Scientist: The target is the Listeria disulfide oxidoreductase YuzD: MDRKVGNKMTEAVTIYVYGSSIPCASCVGAPSSKETEEWLRAAIRRKFPEQSFRVTYVDIFDPPNQQETRQLAEKIVEEDYIYPVIVVDNEVVAEGNPRLKDIYAIMLDRGYIAQPS

The starting minibinder is: SPKLLRMIAIVLNMAENYRENPRFTSAMLASFLRQILDAFKAKGFSEEDIESVRKFIKRVENGEDLEEIFKELSSFLKRVEERLKNQ

Folding the sequences together gives this model.
């Protein structure tokens, strides 16, 4: 019998980082959305070293030509979210600064196995 | 909820997690404090409150100990948060 934890381990999670390429005076010196993406990828890799996942950047003002991504980018602008905006399964799960424990909880719910301590 | 209250909440949460990556947190904290400062100016906060935020920004940029900064900053921001909720 070769059954795994609910077959959840067959589907890789993709985490989207929505950010703006448009400069703002208050944002000078802050990590870019790309740097936030890289930081998040490294933190998740350290916590869940054995299973694949993706972290992908979306420019809010030049989103990919996909309807769901465009619609969410428009919503993020209209609702005045605080960048960067973290999205999983087309839902906003964090704005501004992601709480890593919340991201880890999402990964655990999807069957990822955390590295001990 | 109002954007300023959301920014304050973000900074208060950073105080719980800064040890994970202090350098990244320092850079983000300075940016969020500058955004809070802009909101304080736009909303007509007192010069005392505005100057307090400026001093926190300077301490972060000078590389002062994040544990000490967050101890004082969290107390300050919680007081601001309570004032905003009571208005």

All structures and binding outcomes here are computed, not measured.

What do the binder edits R6S, M14V and R34N do?

Colleague: That candidate scores far below the start, which remains the parent. Binder R6 forms a salt bridge with target E95, R34 hydrogen-bonds to the target's S26 and V28 backbone, and M14 touches target N97. The shorter replacements may not reach, but with no reliable placement for this candidate, no single edit can be blamed.

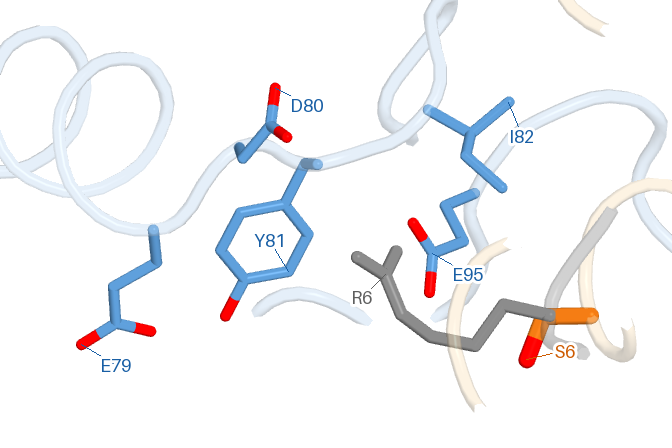
R6S near target D80, I82 and E95, with the old side chain gray, the new one orange and target residues blue. Throughout, dashed lines are the polar contacts of just the one model drawn; the text counts only contacts that most of the models share.

Scientist: What about K3E with M14R, both in helix 1?

Colleague: It is a much poorer predicted binder and finds no dependable docking position. Binder K3 pairs with target D80, so reversing its charge plausibly brings repulsion, though the arginine at 14 could also contribute.

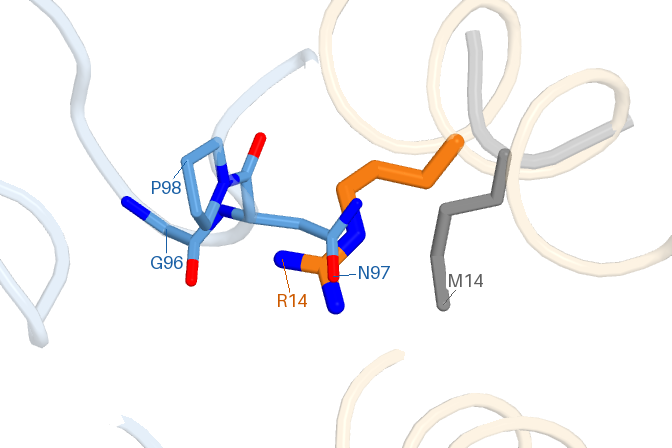
M14R laid onto the parent's pose, near target G96, N97 and P98.

Scientist: And I10V alone?

Colleague: The edit is predicted to be strongly deleterious. Binder I10 nestles against target I82, E95 and G96. Valine is only one carbon smaller, yet the complex becomes uncertain, suggesting that this spot needs a close fit.

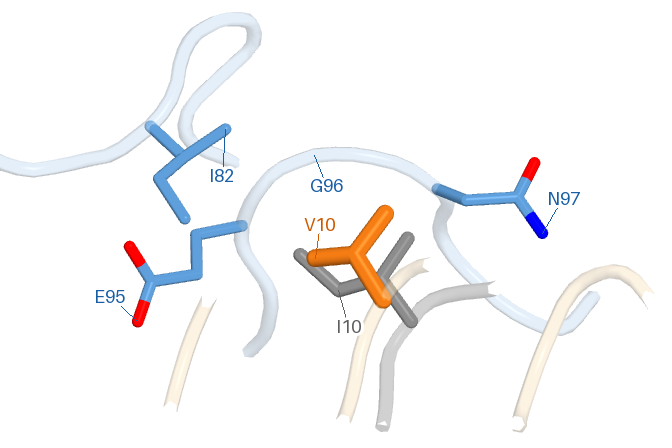
I10V near target I82, E95 and G96.

Scientist: How does N17D fare, further along helix 1?

Colleague: It scores about level with the parent and isn't kept. The asparagine grazes target R99, and the aspartate only brushes R99, L100 and K101, apparently too lightly for its charge to matter.

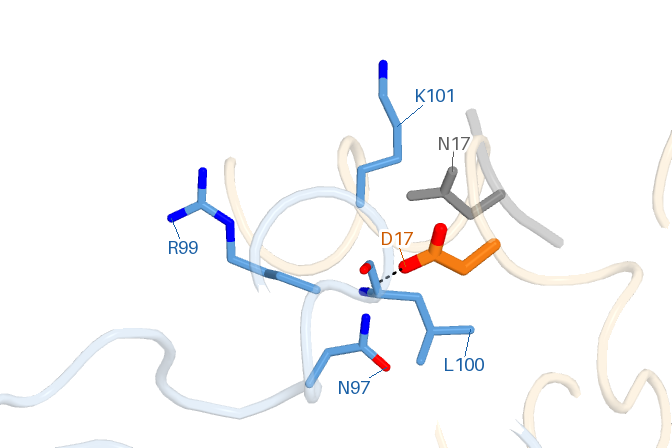
N17D near target R99, L100 and K101.

Scientist: Suppose we combine E20D, A27K and F32H.

Colleague: This candidate is a better predicted binder and becomes the parent. In helix 2, K27 keeps alanine's contact with target P31 and adds a salt bridge to E35. H32 gives up phenylalanine's contact with target I82 but hydrogen-bonds to the G96 backbone. The shorter D20 loosens its hold on target L100 and skims R46. The new polar pairings may explain the gain, though the edits aren't separated.

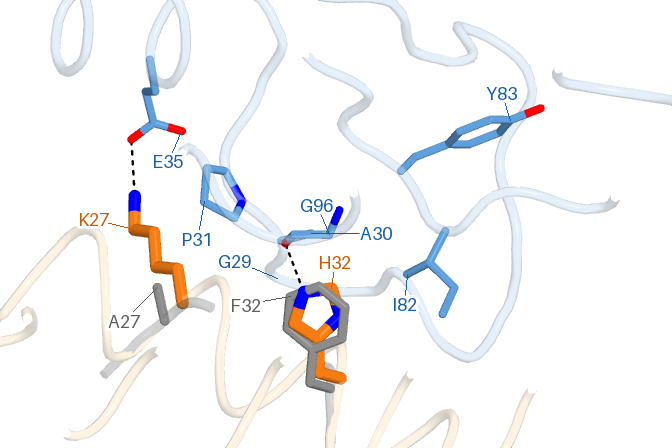
F32H and A27K near target P31, E35, I82 and G96.

Scientist: What happens with I10A and F24W?

Colleague: The pair scores far below the parent. Binder W24 meets target P31, T36 and W39 just as phenylalanine does, while A10 keeps G96 but loses I82 and E95. Given the valine result, I suspect the smaller residue at 10, without ruling out the tryptophan.

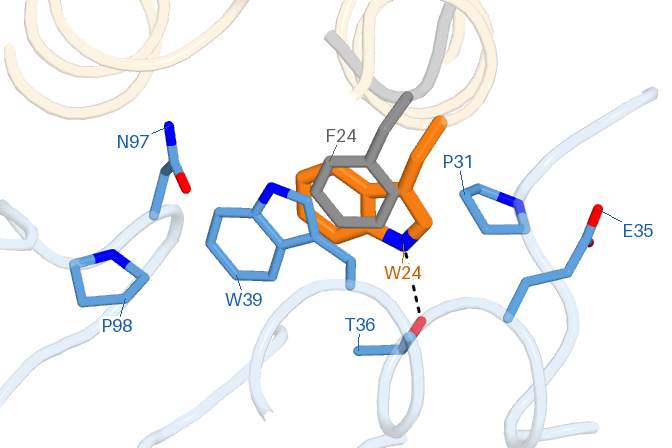
F24W near target P31, T36 and W39.

Scientist: And R6H, N13M and F24H together?

Colleague: By the model, that candidate is much less likely to bind. Binder H24 gains a hydrogen bond to target T36, and M13 still touches R99. However, H6 replaces arginine's salt bridge to target E95 with a hydrogen bond and loses the D80 backbone. Binder K3 loses its D80 pairing too, so weaker anchoring of helix 1 may outweigh any gain.

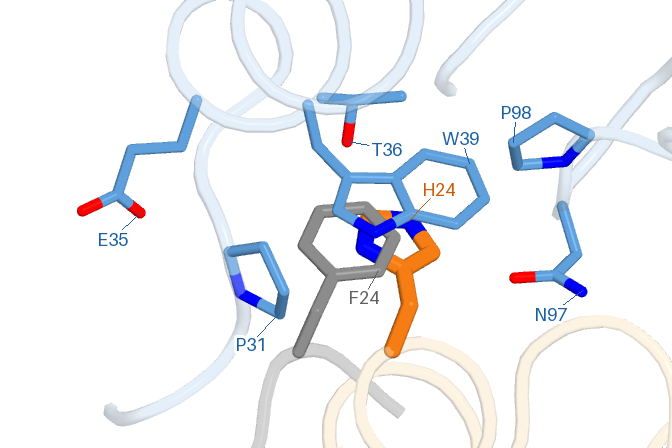
F24H near target P31, T36, W39 and P98.

Scientist: What does I10K do?

Colleague: It makes a far poorer predicted binder, with no trustworthy pose. Lysine puts a flexible, charged chain where isoleucine lies against target I82 and G96. It probably fits that surface badly, even with the target's acidic E95 nearby.

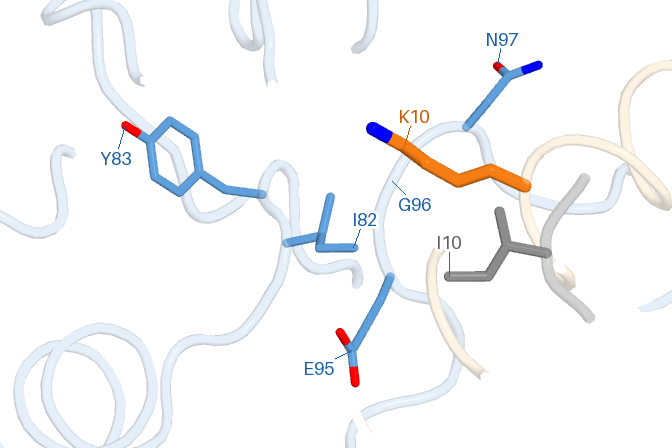
I10K near target I82, E95 and G96.

Scientist: How about Y18A with F24Y?

Colleague: Together they are predicted to be beneficial, and both enter the parent. Binder Y24 retains the ring's contacts, reaches target E35 and gains a hydrogen bond to T36, which its hydroxyl can supply. Binder N17 and D20 also engage target W39. Position 18 makes no lasting target contact either way, so tyrosine is the likelier cause, though an indirect effect of A18 is possible.

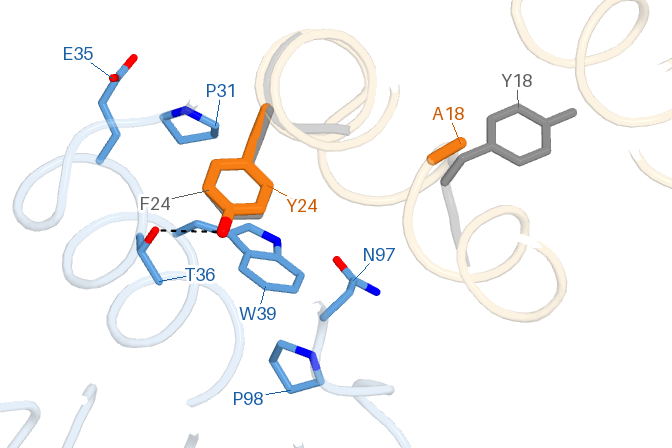
F24Y near target P31, E35, T36 and W39, in the candidate that also carries Y18A.

Scientist: What follows from K27F?

Colleague: It scores far below the parent. Phenylalanine still rests on target P31 but cannot form the salt bridge to E35, and binder Y24 loses touch with E35 as well. Nonpolar bulk seems a poor substitute for charge here.

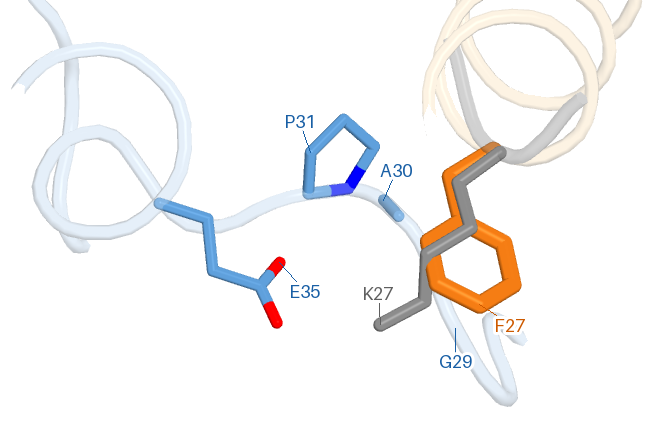
K27F near target P31 and E35.

Scientist: And Y24H with R34H, both in helix 2?

Colleague: This is a poorer predicted binder. H24 preserves the hydrogen bond to target T36 but no longer meets E35. H34 stays against target S26 but loses arginine's hydrogen bond to the V28 backbone. Shorter reach at either position could be responsible.

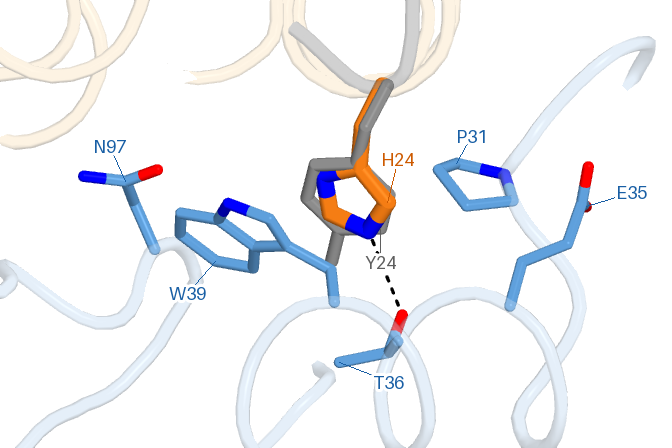
Y24H near target P31, E35, T36 and W39.

Scientist: What does N17D do in the current parent?

Colleague: Here it scores above the parent and is carried forward. Binder N17 now lies against target W39 and hydrogen-bonds to the P98 backbone. Aspartate keeps W39, adds contact with L100 and bonds to the L100 backbone instead, as suits an acceptor facing a backbone NH. Binder E16 also gains a salt bridge to target K101. The intervening edits seem to have brought position 17 close enough for this once neutral edit to count.

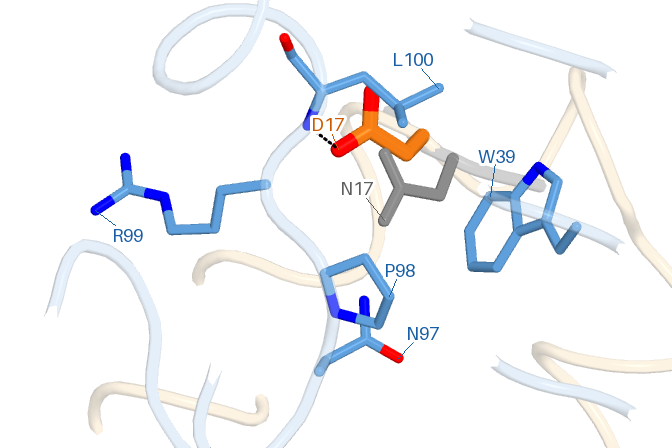
N17D near target W39, P98 and L100.

Scientist: And K27A, restoring the starting residue?

Colleague: That edit is predicted to be deleterious. Alanine keeps target P31 but forfeits the E35 salt bridge, and binder E16 and Q35 lose contacts elsewhere. As with phenylalanine, touching P31 seems insufficient without the positive charge.

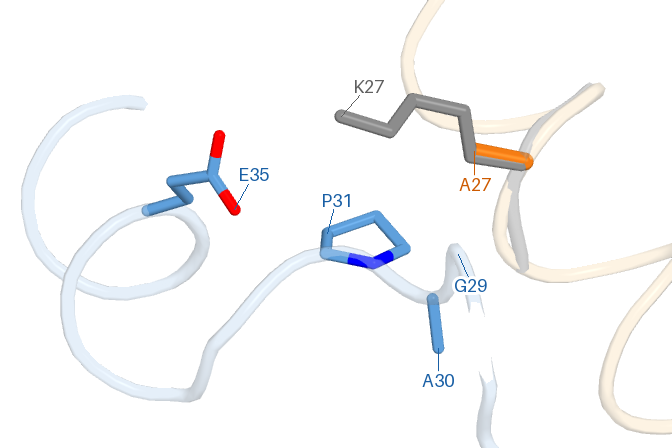
K27A near target P31 and E35.

Scientist: What about K3I, I10L and S31D?

Colleague: The candidate is far less likely to bind, by the model. Binder I3 cannot pair with target D80, L10 keeps only I82, and D31, replacing a serine beside target A30, brings negative charge near E35. The binder shifts, and its D17 leaves target W39 and L100 for R99. Any of these edits might contribute.

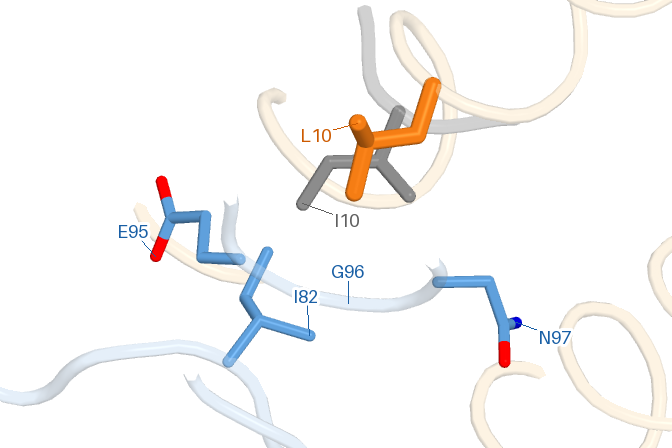
I10L near target I82, E95 and G96.

Scientist: How do K3R, Y24I and R34M fare?

Colleague: They score far below the parent, and the binder sits differently. Its R3 forms a salt bridge with target E95 instead of D80. I24 abandons the surface around target T36 and W39, merely grazing N97, while M34 loses the V28 hydrogen bond and has no stable contact. Removing the ring may be costly, but it isn't tested alone.

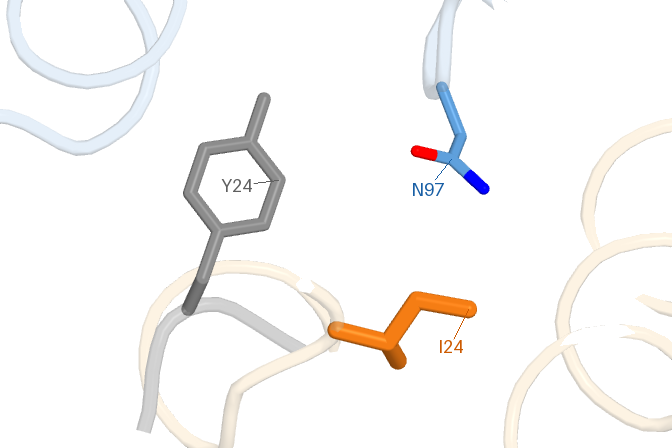
Y24I near target N97, with the old binder laid onto the new pose.

Scientist: And D17V with M28L?

Colleague: That pair gives a poorer predicted binder. L28 touches target P31 and P84 as methionine does. V17 keeps target W39 and L100, but its side chain cannot hydrogen-bond to the L100 backbone. That loss is the likelier explanation, although leucine may also fit less well.

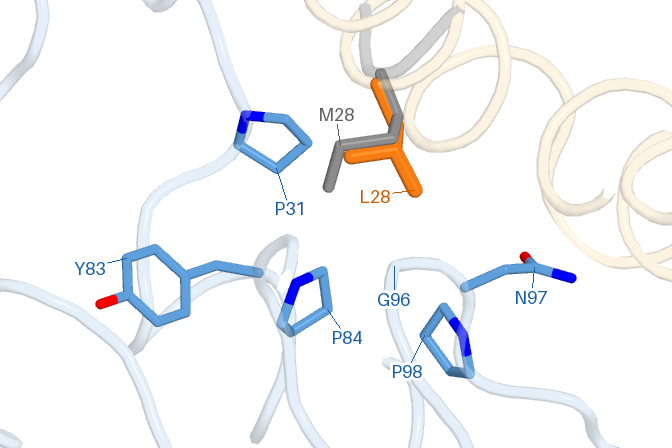
M28L near target P31 and P84.

Scientist: What does E16Q do?

Colleague: It is predicted to be neutral, so the parent stays. Binder E16 forms salt bridges with target R99 and K101, whereas glutamine makes no persistent contact. The contacts don't explain why this costs so little.

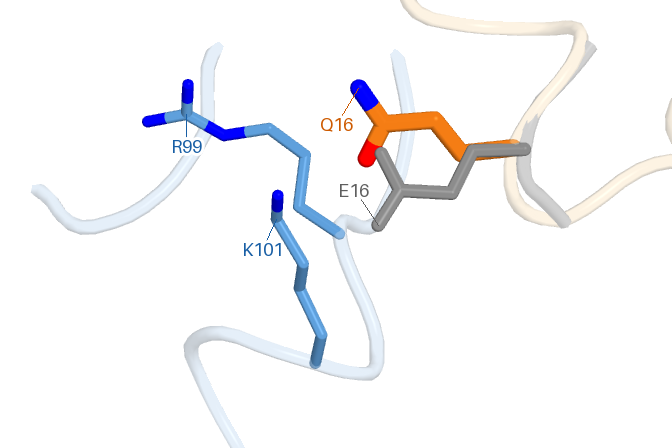
E16Q near target R99 and K101.

Scientist: Which design comes out best overall?

Colleague: The one carrying N17D, Y18A, E20D, F24Y, A27K and F32H, a far better predicted binder than the start, with a confidently modelled interface: SPKLLRMIAIVLNMAEDARDNPRYTSKMLASHLRQILDAFKAKGFSEEDIESVRKFIKRVENGEDLEEIFKELSSFLKRVEERLKNQ

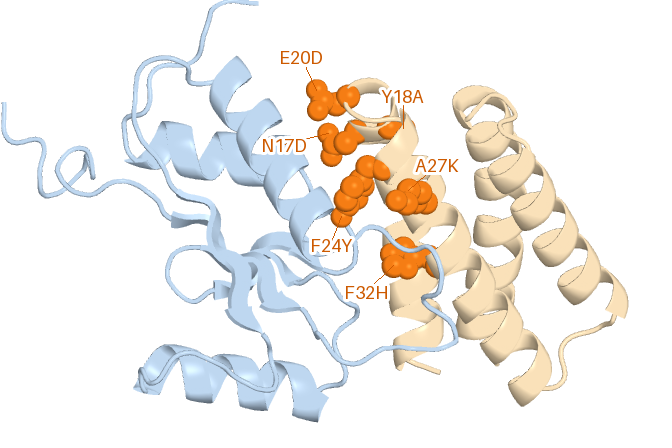
The final complex, with the target pale blue, the binder pale orange and side chains that differ from the start as orange spheres.

Scientist: So what does this target want from a binder?

Colleague: The predictions favor isoleucine at binder position 10 against target I82, E95 and G96, lysine at 27 for target E35, and aspartate at 17 for the L100 backbone, once its surroundings place it there. Other support comes from combined edits and is less certain. It points to tyrosine at 24, lying against target P31 and W39 and bonding to T36, and to K3 and R6 facing the target's acidic D80 and E95. Binder H32 and R34 reach the target backbone at G96 and V28, while D20 ends up engaging target W39 and R46.

The predictions argue against shrinking or charging position 10 and against uncharged residues at 27. More tentatively, avoid losing the ring at 24 or placing acids at 3 and 31, near the target's own. The charge at 16 appears optional.